Interviewer: What chemical problem does this site pose for an antibody?

Designer: It is a mixed surface on Hfq, an RNA-binding protein, here from a Bacillota bacterium. Small greasy residues (A22, V23) lie close to a lysine, K34, and an aspartate, D49. Along the strands, Y26 and Y31 offer rings, Q32 offers a polar side chain, and G30 and G35 offer almost nothing beyond backbone. A binder has to cover the greasy parts without leaving charges unanswered.

Interviewer: Here are the sequences. H: and L: mark the antibody's heavy and light chains, numbered sequentially along each; bare residue names belong to the target.

Target, Hfq: MNKLTQNLQDRFLDLLRSQNIAVTVYLLNGYQIKGVITGFDSFTIVVSDGTREDLIYKHAISTITPSRFVNFIPTKEKGENAESG
Starting antibody, VH and VL: VH: QVQLVQSGAEVKKPGSSVKVSCKASGGLFRRTNISWVRQAPGQGLEWMGRIILITGTANYAQKFQGRVTITADESTSTAYMELSSLRSEDTAVYYCASEDIYGFPPGNYFTIWGQGTMVTVSS VL: DIQMTQSPSSLSASVGDRVTITCRASQGILPFLAWYQQKPGKAPKLLIYDADRLQTGVPSRFSGSGSGTDFTFTISSLQPEDIATYYCQQDFKIPYTFGGGTKVEIK

In silico complex, binder last:
Amino acid sequence: MNKLTQNLQDRFLDLLRSQNIAVTVYLLNGYQIKGVITGFDSFTIVVSDGTREDLIYKHAISTITPSRFVNFIPTKEKGENAESG
Amino acid sequence: QVQLVQSGAEVKKPGSSVKVSCKASGGLFRRTNISWVRQAPGQGLEWMGRIILITGTANYAQKFQGRVTITADESTSTAYMELSSLRSEDTAVYYCASEDIYGFPPGNYFTIWGQGTMVTVSS
Amino acid sequence: DIQMTQSPSSLSASVGDRVTITCRASQGILPFLAWYQQKPGKAPKLLIYDADRLQTGVPSRFSGSGSGTDFTFTISSLQPEDIATYYCQQDFKIPYTFGGGTKVEIK
């Protein structure tokens, strides 16, 4: 649990899952799987295309590319000048 | 800059075969997938198949299964498409195209295209 | 196979006009749709990927939208150099399939 909030990989995956962002998962063998991440744990991710789900071992993944920009690395955490109307 | 350069135009008789080459230059050949797309005169685009260069695995559209063979030679950075049992309706411009697996995001859309190879099948 | 139905098949518009082309997939393809421009005698050129992402170097008058089955391509202000045939293509599953094309002409 605490590791999920500090781990860059888990933050990335959780943002993709929670925002339902479509991804392309590139496997080491060159195969590609397109869908939405519906779940993950330490070793696997689950990708759904709406008709089937694939459980993919993380060690078989080269790249996960979101279809939209995902800011999973905070660039400005200290926004202390919050001005509200 | 990556470029795809294809072999020259060919005139073929019905029943023969054609093999079109597609040489990649200026980039990393084995980190892409090469597709072949054809376009008959005055017609739209038709995907024929692809080769996944990392594994050498090819996938073909059902329409061409059994007549098309897509191969590659990594040492020369060249992909090949061979179409057999040619018919007059195979007259078309044949394009090779690469997927940009180095883009952000990388994808299966075709960012780089060869110049096209006209294959004319006539009796 | 996923069928891509593109409309209209042709259109004529004046310079400065807003042009809209639609593309419908026979099943859901999420946002995995690309748009290409092809000028006579030339290979297609990628304009838009993932339904609404503009390829590098493509003018901002080109845009796309949609997800699922219904997609739209727009030229906000048609220019003379935009005379071409435009194709949608799904890259969700093999075989990758194209729409029938839309020929755009200046009136």
């Amino acid at each position: 649990m605490n590791k999920l909030t500090q781990n860059l990989q888990d933050r990335f995956l959780d943002l993709l899952r929670s925002q339902n962002i479509a991804v392309t998962v590139y496997l080491l063998n060159g195969y590609q799987i397109k869908g939405v991440i519906t779940g993950f744990d330490s070793f696997t991710i689950v990708v759904s295309d709406g008709t089937r789900e694939d459980l993919i071992y993380k060690h078989a993944i080269s790249t996960i590319t979101p279809s939209r920009f995902v800011n999973f690395i905070p660039t400005k955490e200290k926004g202390e000048n919050a001005e509200s109307g | 800059q990556v470029q795809l350069v294809q072999s020259g135009a060919e005139v073929k008789k019905p029943g023969s075969s054609v093999k079109v080459s597609c040489k990649a230059s200026g980039g990393l050949f084995r980190r892409t997938n090469i597709s072949w797309v054809r376009q008959a005169p005055g017609q739209g685009l038709e995907w024929m198949g692809r080769i996944i260069l990392i594994t050498g695995t090819a996938n073909y559209a059902q329409k061409f299964q059994g007549r098309v063979t897509i191969t590659a030679d990594e040492s020369t950075s060249t992909a090949y498409m061979e179409l057999s049992s040619l018919r007059s309706e195979d007259t078309a411009v044949y394009y090779c195209a690469s997927e940009d697996i180095y883009g952000f995001p990388p994808g299966n859309y075709f960012t780089i295209w060869g110049q096209g190879t006209m294959v004319t099948v006539s009796s | 196979d996923i069928q891509m139905t593109q409309s209209p098949s042709s259109l004529s518009a004046s310079v400065g006009d807003r042009v809209t082309i639609t593309c419908r997939a026979s099943q859901g393809i999420l946002p995995f749709l690309a748009w290409y421009q092809q000028k006579p005698g030339k290979a297609p050129k990628l304009l838009i990927y993932d339904a609404d992402r503009l390829q590098t170097g493509v003018p901002s008058r080109f845009s796309g939208s949609g997800s699922g089955t219904d997609f739209t391509f727009t030229i906000s202000s048609l220019q003379p150099e935009d005379i071409a045939t435009y194709y949608c293509q799904q890259d969700f599953k093999i075989p990758y399939t194209f729409g029938g094309g839309t020929k755009v002409e200046i009136k």

Designer: One caution: the structures are computed models, and whether each change helps or hurts binding is likewise a computed prediction that no experiment has checked.

Interviewer: The first trial is L:L30V/F32S/F92D. L:L30 and L:F32, in CDR-L1, cover A22, with L:L30 also on G35 and L:F32 on V23 and K34. L:F92, in CDR-L3, lies against K34 and D49. What happens?

Designer: A large predicted loss, so the starting design remains the incumbent. The model places none of the new side chains reliably. Probably the light chain gives up too much greasy surface, and L:D92 would also put a negative charge near D49.

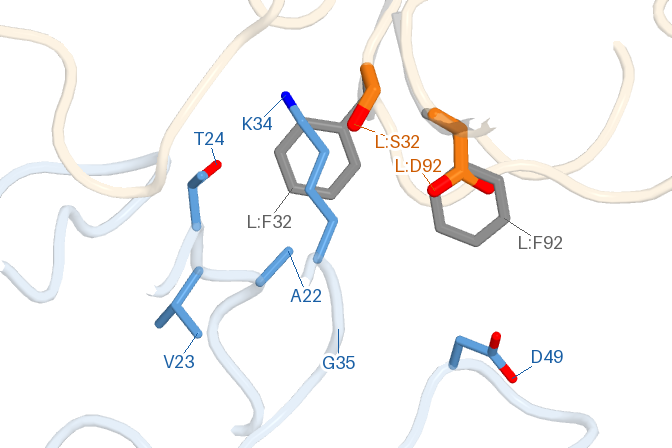
L:F32S/F92D laid onto the earlier pose, with old side chains gray, new ones orange and target residues A22, V23, T24, K34, G35 and D49 blue. The close-ups each come from a single predicted structure, whose polar contacts are dashed; the text follows the consensus of the predictions, so the two can differ.

Interviewer: Next, H:I52E/G107D with L:F92Y. H:I52, in CDR-H2, sits on G30; H:G107, in CDR-H3, makes a backbone hydrogen bond to Y26; L:F92 still covers K34 and D49.

Designer: The prediction is again a large loss, with no dependable placement for the new residues. A likely contributor is H:E52, which swaps a greasy contact for a charge beside a glycine that cannot answer it. L:F92Y is milder, but its share can't be separated.

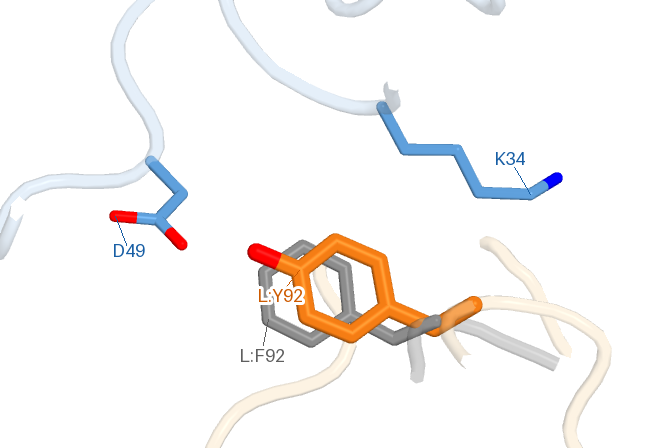
L:F92Y beside target residues K34 and D49.

Interviewer: Then a gentler-looking set: H:P105S with L:L30I/D50E. H:P105, in CDR-H3, rests on T65, L:L30 on A22 and G35, and L:D50, in CDR-L2, on S67.

Designer: Gentle or not, it brings a large predicted loss, and the incumbent stands. The new contacts can't be read with confidence. L:D50E even keeps its charge, so the old contacts alone don't explain the size of the drop.

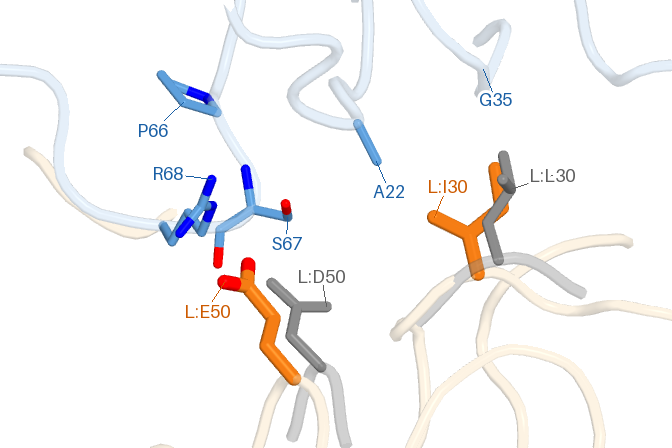
L:L30I/D50E near target residues A22, G35, P66, S67 and R68.

Interviewer: The fourth trial is H:I52L/N108I with L:D91G. H:I52 covers G30. H:N108, in CDR-H3, hydrogen-bonds to Q32 and K34 and lies against Q32. L:D91, in CDR-L3, holds K34 through a salt bridge and a backbone hydrogen bond.

Designer: Predicted binding falls by a large margin, and the modelled pose is unreliable. The plainest inference concerns K34: two polar partners are replaced by side chains that can neither hydrogen-bond nor carry charge.

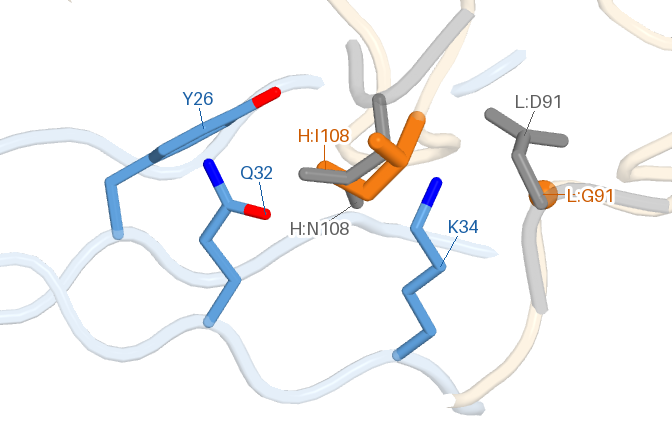
H:N108I and L:D91G laid onto the earlier pose, with target residues Y26, Q32 and K34.

Interviewer: Now H:N33M with L:F32R/K93I. H:N33, in CDR-H1, has only slight contact with G30 and Q32. L:F32 covers A22, V23 and K34, while L:K93, in CDR-L3, forms a salt bridge with D49.

Designer: Another large predicted loss; nothing is carried forward. No trustworthy contacts emerge for the replacements. L:R32 would bring positive charge towards K34 while L:I93 leaves D49 without its partner, so charge is the likely trouble.

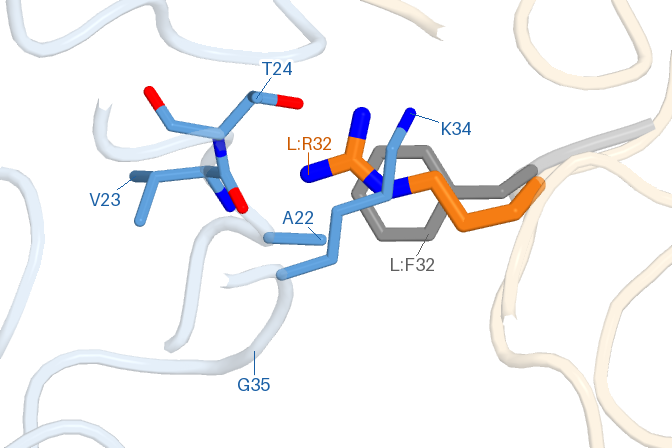
L:F32R laid onto the earlier pose, with target residues A22, V23, T24, K34 and G35.

Interviewer: Trial six combines H:E99D/G107V with L:D91N. H:E99, in CDR-H3, grazes Q32, H:G107 has its backbone bond to Y26, and L:D91 has its two links to K34.

Designer: This one is a predicted gain, and all three substitutions enter the incumbent. L:N91 keeps the backbone hydrogen bond to K34 and adds a side-chain one in place of the salt bridge. H:V107 only brushes Y26, H:D99 has no steady contact, and H:P106 loses its backbone bond to Y26, though H:N108 now lies against that tyrosine. The contacts don't clearly explain the gain.

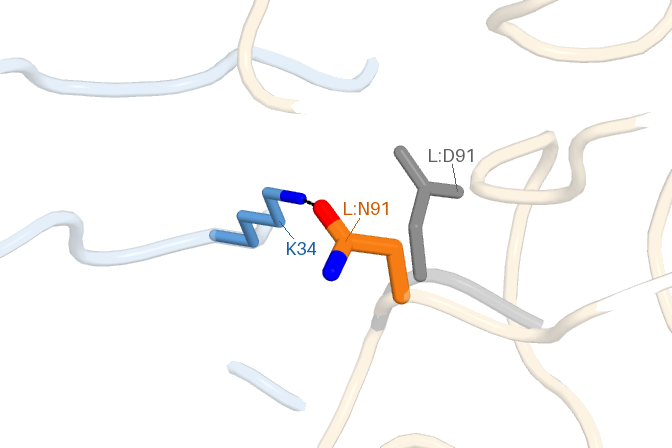
L:D91N beside target residue K34.

Interviewer: On that new incumbent, H:R50D/I101W with L:F32N. H:R50, in CDR-H2, lightly touches Y31 and Q32; H:I101, in CDR-H3, covers Y26; L:F32 is where it was.

Designer: The model predicts a large loss and settles on no reliable pose. Tryptophan may be too bulky for the isoleucine's place, and asparagine is a polar stand-in for a ring on greasy A22 and V23. Which matters more is unknown.

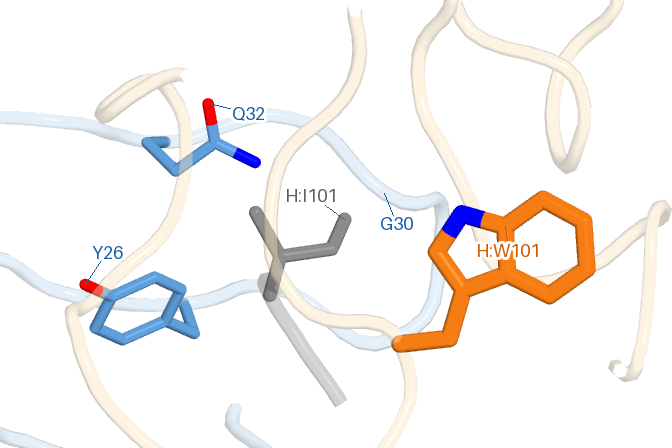
H:I101W laid onto the earlier pose, with target residues Y26, G30 and Q32.

Interviewer: And H:P106L with L:R53W/F92Y? H:P106, in CDR-H3, touches Y26 and T63. L:R53, in CDR-L2, hydrogen-bonds through its side chain to the backbone of P66 and S67. L:F92 covers K34 and D49.

Designer: Large predicted loss, incumbent unchanged. The replacements have no dependable contacts. L:W53 is bulky and much poorer at hydrogen bonding than arginine, which may cost the hold on that backbone.

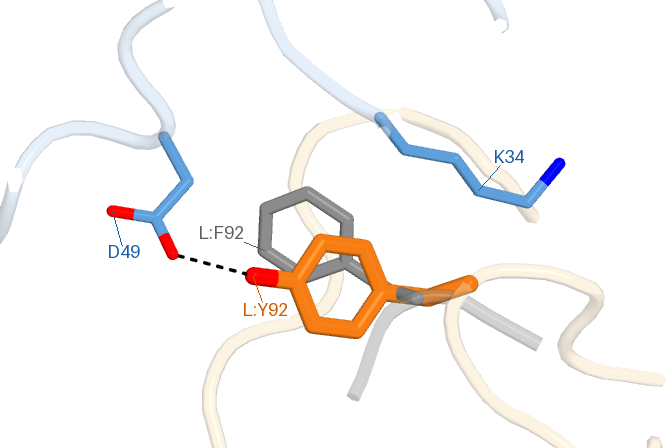
L:F92Y beside target residues K34 and D49.

Interviewer: The ninth trial stays greasy throughout: H:I101V with L:L30M/F32I. The old residues cover Y26, then A22 and G35, then A22, V23 and K34.

Designer: Staying greasy doesn't rescue it: the predicted loss is large, with no reliable pose. Shape seems to count as well as greasiness, since L:I32 lacks the flat ring and H:V101 is smaller than isoleucine.

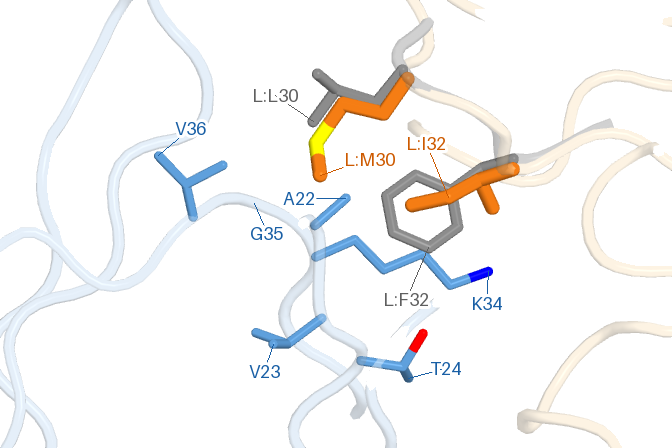
L:L30M/F32I laid onto the earlier pose, with target residues A22, V23, T24, K34, G35 and V36.

Interviewer: Next comes H:Y109R with L:R53G/F92S. H:Y109, in CDR-H3, has no steady contact. L:R53 holds the backbone of P66 and S67, and L:F92 covers K34 and D49.

Designer: Predicted binding drops sharply, and the incumbent stays. The new pose is too uncertain to read, but both light-chain substitutions strip away side chain that was in use: glycine has none to hydrogen-bond with, and serine is far smaller than phenylalanine.

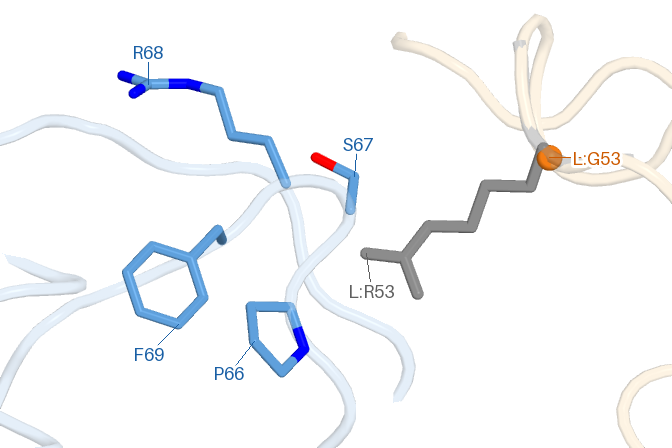
L:R53G laid onto the earlier pose, with target residues P66, S67, R68 and F69.

Interviewer: Trial eleven is all heavy chain: H:T55N/D99E/Y102F. H:T55, in CDR-H2, touches N29. H:D99 has no steady contact, and H:Y102, in CDR-H3, skims L27 to G30.

Designer: Here there is a predicted gain, and the trio is carried forward. H:N55 hydrogen-bonds to the backbone of N29, and H:F102 settles against L28 and S62. H:E99 still touches nothing steadily. Elsewhere H:R50 gains a hydrogen bond to Q32 and H:P106 reaches T65, while L:R53 loses P66 and L:N91 its side-chain bond to K34. Greasier H:F102 beside L28 is a plausible contributor, not a proven one.

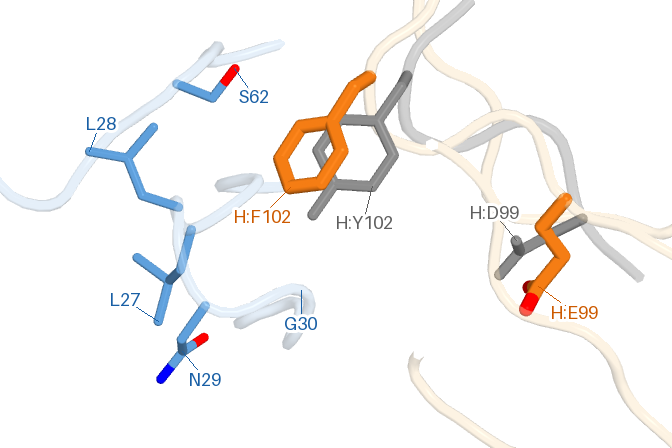
H:D99E/Y102F near target residues L27, L28, N29, G30 and S62.

Interviewer: Then H:N33D/I101V with L:L30I. H:N33 now hydrogen-bonds to the backbone of G30, H:I101 covers Y26 and G30, and L:L30 covers A22 and G35.

Designer: A large predicted loss, this time with contacts that can be read. H:D33 only grazes Q32, H:V101 keeps Y26 but not G30, and L:I30 merely skims its old partners. H:R50 loses Q32, and H:F102 comes away from L28 and S62. New contacts from H:I54, H:N108 and L:D50 don't make up for it. The weakened contacts at all three positions fit the loss.

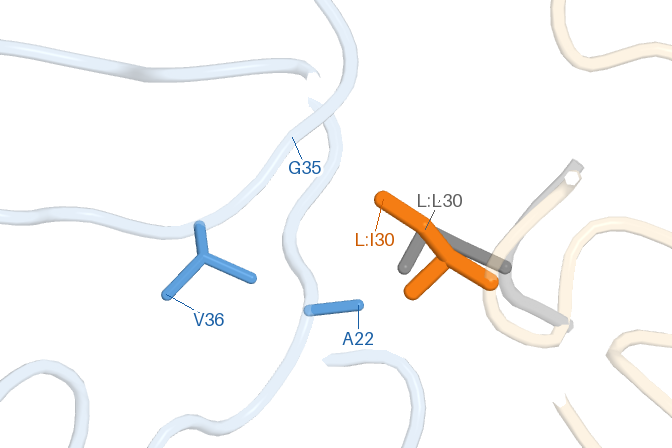
L:L30I near target residues A22, G35 and V36.

Interviewer: Trial thirteen: H:L53G/N108D with L:R53N. H:L53, in CDR-H2, has no steady contact. H:N108 bonds to Y26 through its backbone and to Q32 and K34 through its side chain. L:R53 holds the backbone of S67.

Designer: The prediction is a gain, making this the incumbent. H:D108 keeps the links to Y26 and Q32 and forms a salt bridge with K34; negative charge facing a lysine is the likeliest help. L:N53 preserves the bond to S67, and H:G53 still touches nothing steadily. H:F102 adds G30, while H:P106 loses T65.

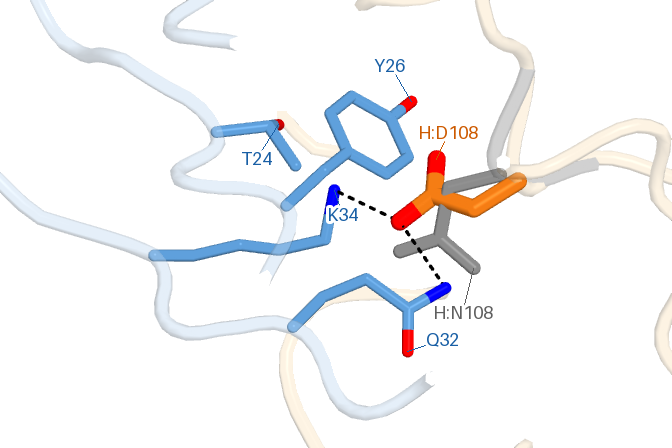
H:N108D near target residues T24, Y26, Q32 and K34.

Interviewer: Now L:L30I/N91K/F92I. L:L30 covers A22 and G35, L:N91 lightly touches K34, and L:F92 covers K34 and D49.

Designer: That is a large predicted loss, so none is kept. L:I30 trades A22 for D49, L:I92 keeps D49 but drops K34, and L:K91 still only brushes K34. Setting one lysine beside another is probably unfavorable.

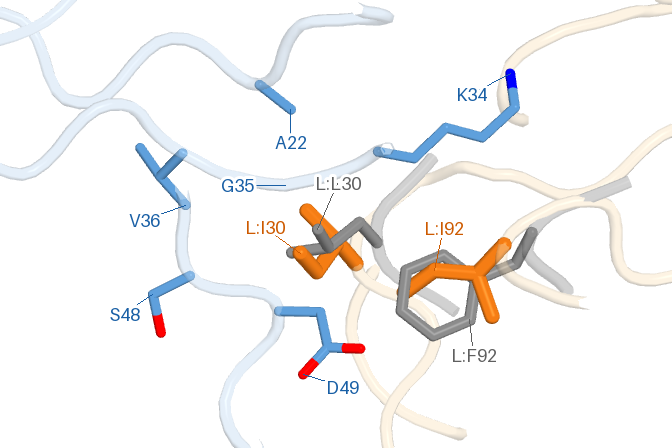
L:L30I/F92I near target residues A22, K34, G35, V36, S48 and D49.

Interviewer: What about H:I52L with L:L30I/F32K? H:I52 now covers G30 and Y31; the two light-chain residues hold their usual places on A22, G35, V23 and K34.

Designer: Predicted binding suffers a large loss, and the pose can't be trusted. L:K32 repeats the charge problem, with a positive side chain where a ring had covered K34.

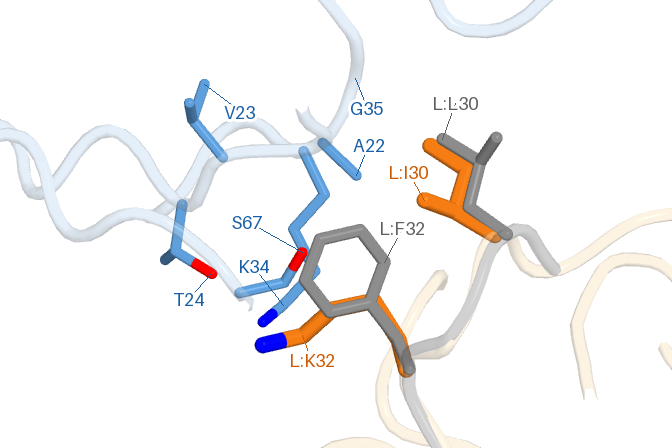
L:L30I/F32K laid onto the earlier pose, with target residues A22, V23, T24, K34, G35 and S67.

Interviewer: And H:R50S/F102S with L:F32D? H:R50 hydrogen-bonds to Q32, H:F102 covers L28, G30 and S62, and L:F32 covers A22, V23 and K34.

Designer: Once more the predicted loss is large, with no reliable pose. L:D32 has the charge to suit K34, yet the set still fails in the prediction, perhaps because two rings vanish from greasy surface at once.

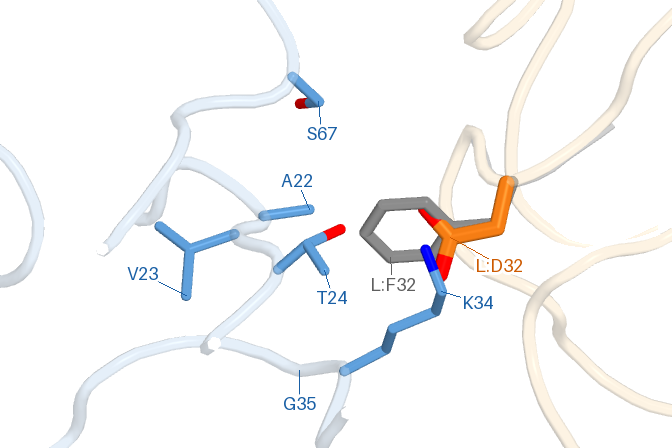
L:F32D laid onto the earlier pose, with target residues A22, V23, T24, K34, G35 and S67.

Interviewer: So which design ends up best?

Designer: The incumbent from trial thirteen, a large predicted gain over the starting antibody.

Final antibody, VH and VL: VH: QVQLVQSGAEVKKPGSSVKVSCKASGGLFRRTNISWVRQAPGQGLEWMGRIIGINGTANYAQKFQGRVTITADESTSTAYMELSSLRSEDTAVYYCASEDIFGFPPVDYFTIWGQGTMVTVSS VL: DIQMTQSPSSLSASVGDRVTITCRASQGILPFLAWYQQKPGKAPKLLIYDADNLQTGVPSRFSGSGSGTDFTFTISSLQPEDIATYYCQQNFKIPYTFGGGTKVEIK

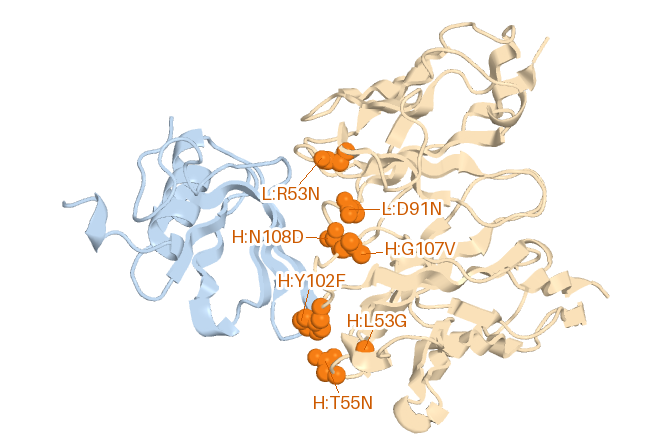
The whole final complex, with target pale blue, antibody pale orange and the side chains that differ from the start as orange spheres.

Interviewer: What does this target want from a binder?

Designer: Substitutions always came in threes, so these are leanings in the predictions. They favor L:F32 as an aromatic ring over A22, V23 and K34: polar, charged and branched greasy replacements all sit in losing sets. L:F92 over K34 and D49 looks similar, with even tyrosine in losing company. L:L30 and H:I101 seem to need their particular greasy shapes, and H:I52 belongs on G30 and Y31. H:F102 suits the L28 side.

For K34, the predictions favor H:D108, a negative partner, with L:N91 tolerated nearby; avoid adding positive charge there. Keep L:K93 opposite D49. Small polar side chains that reach backbone also fit: H:N33 at G30, H:N55 at N29 and L:N53 at S67. Above all, avoid trading ring or greasy cover for polarity, and don't assume that a similar side chain will do.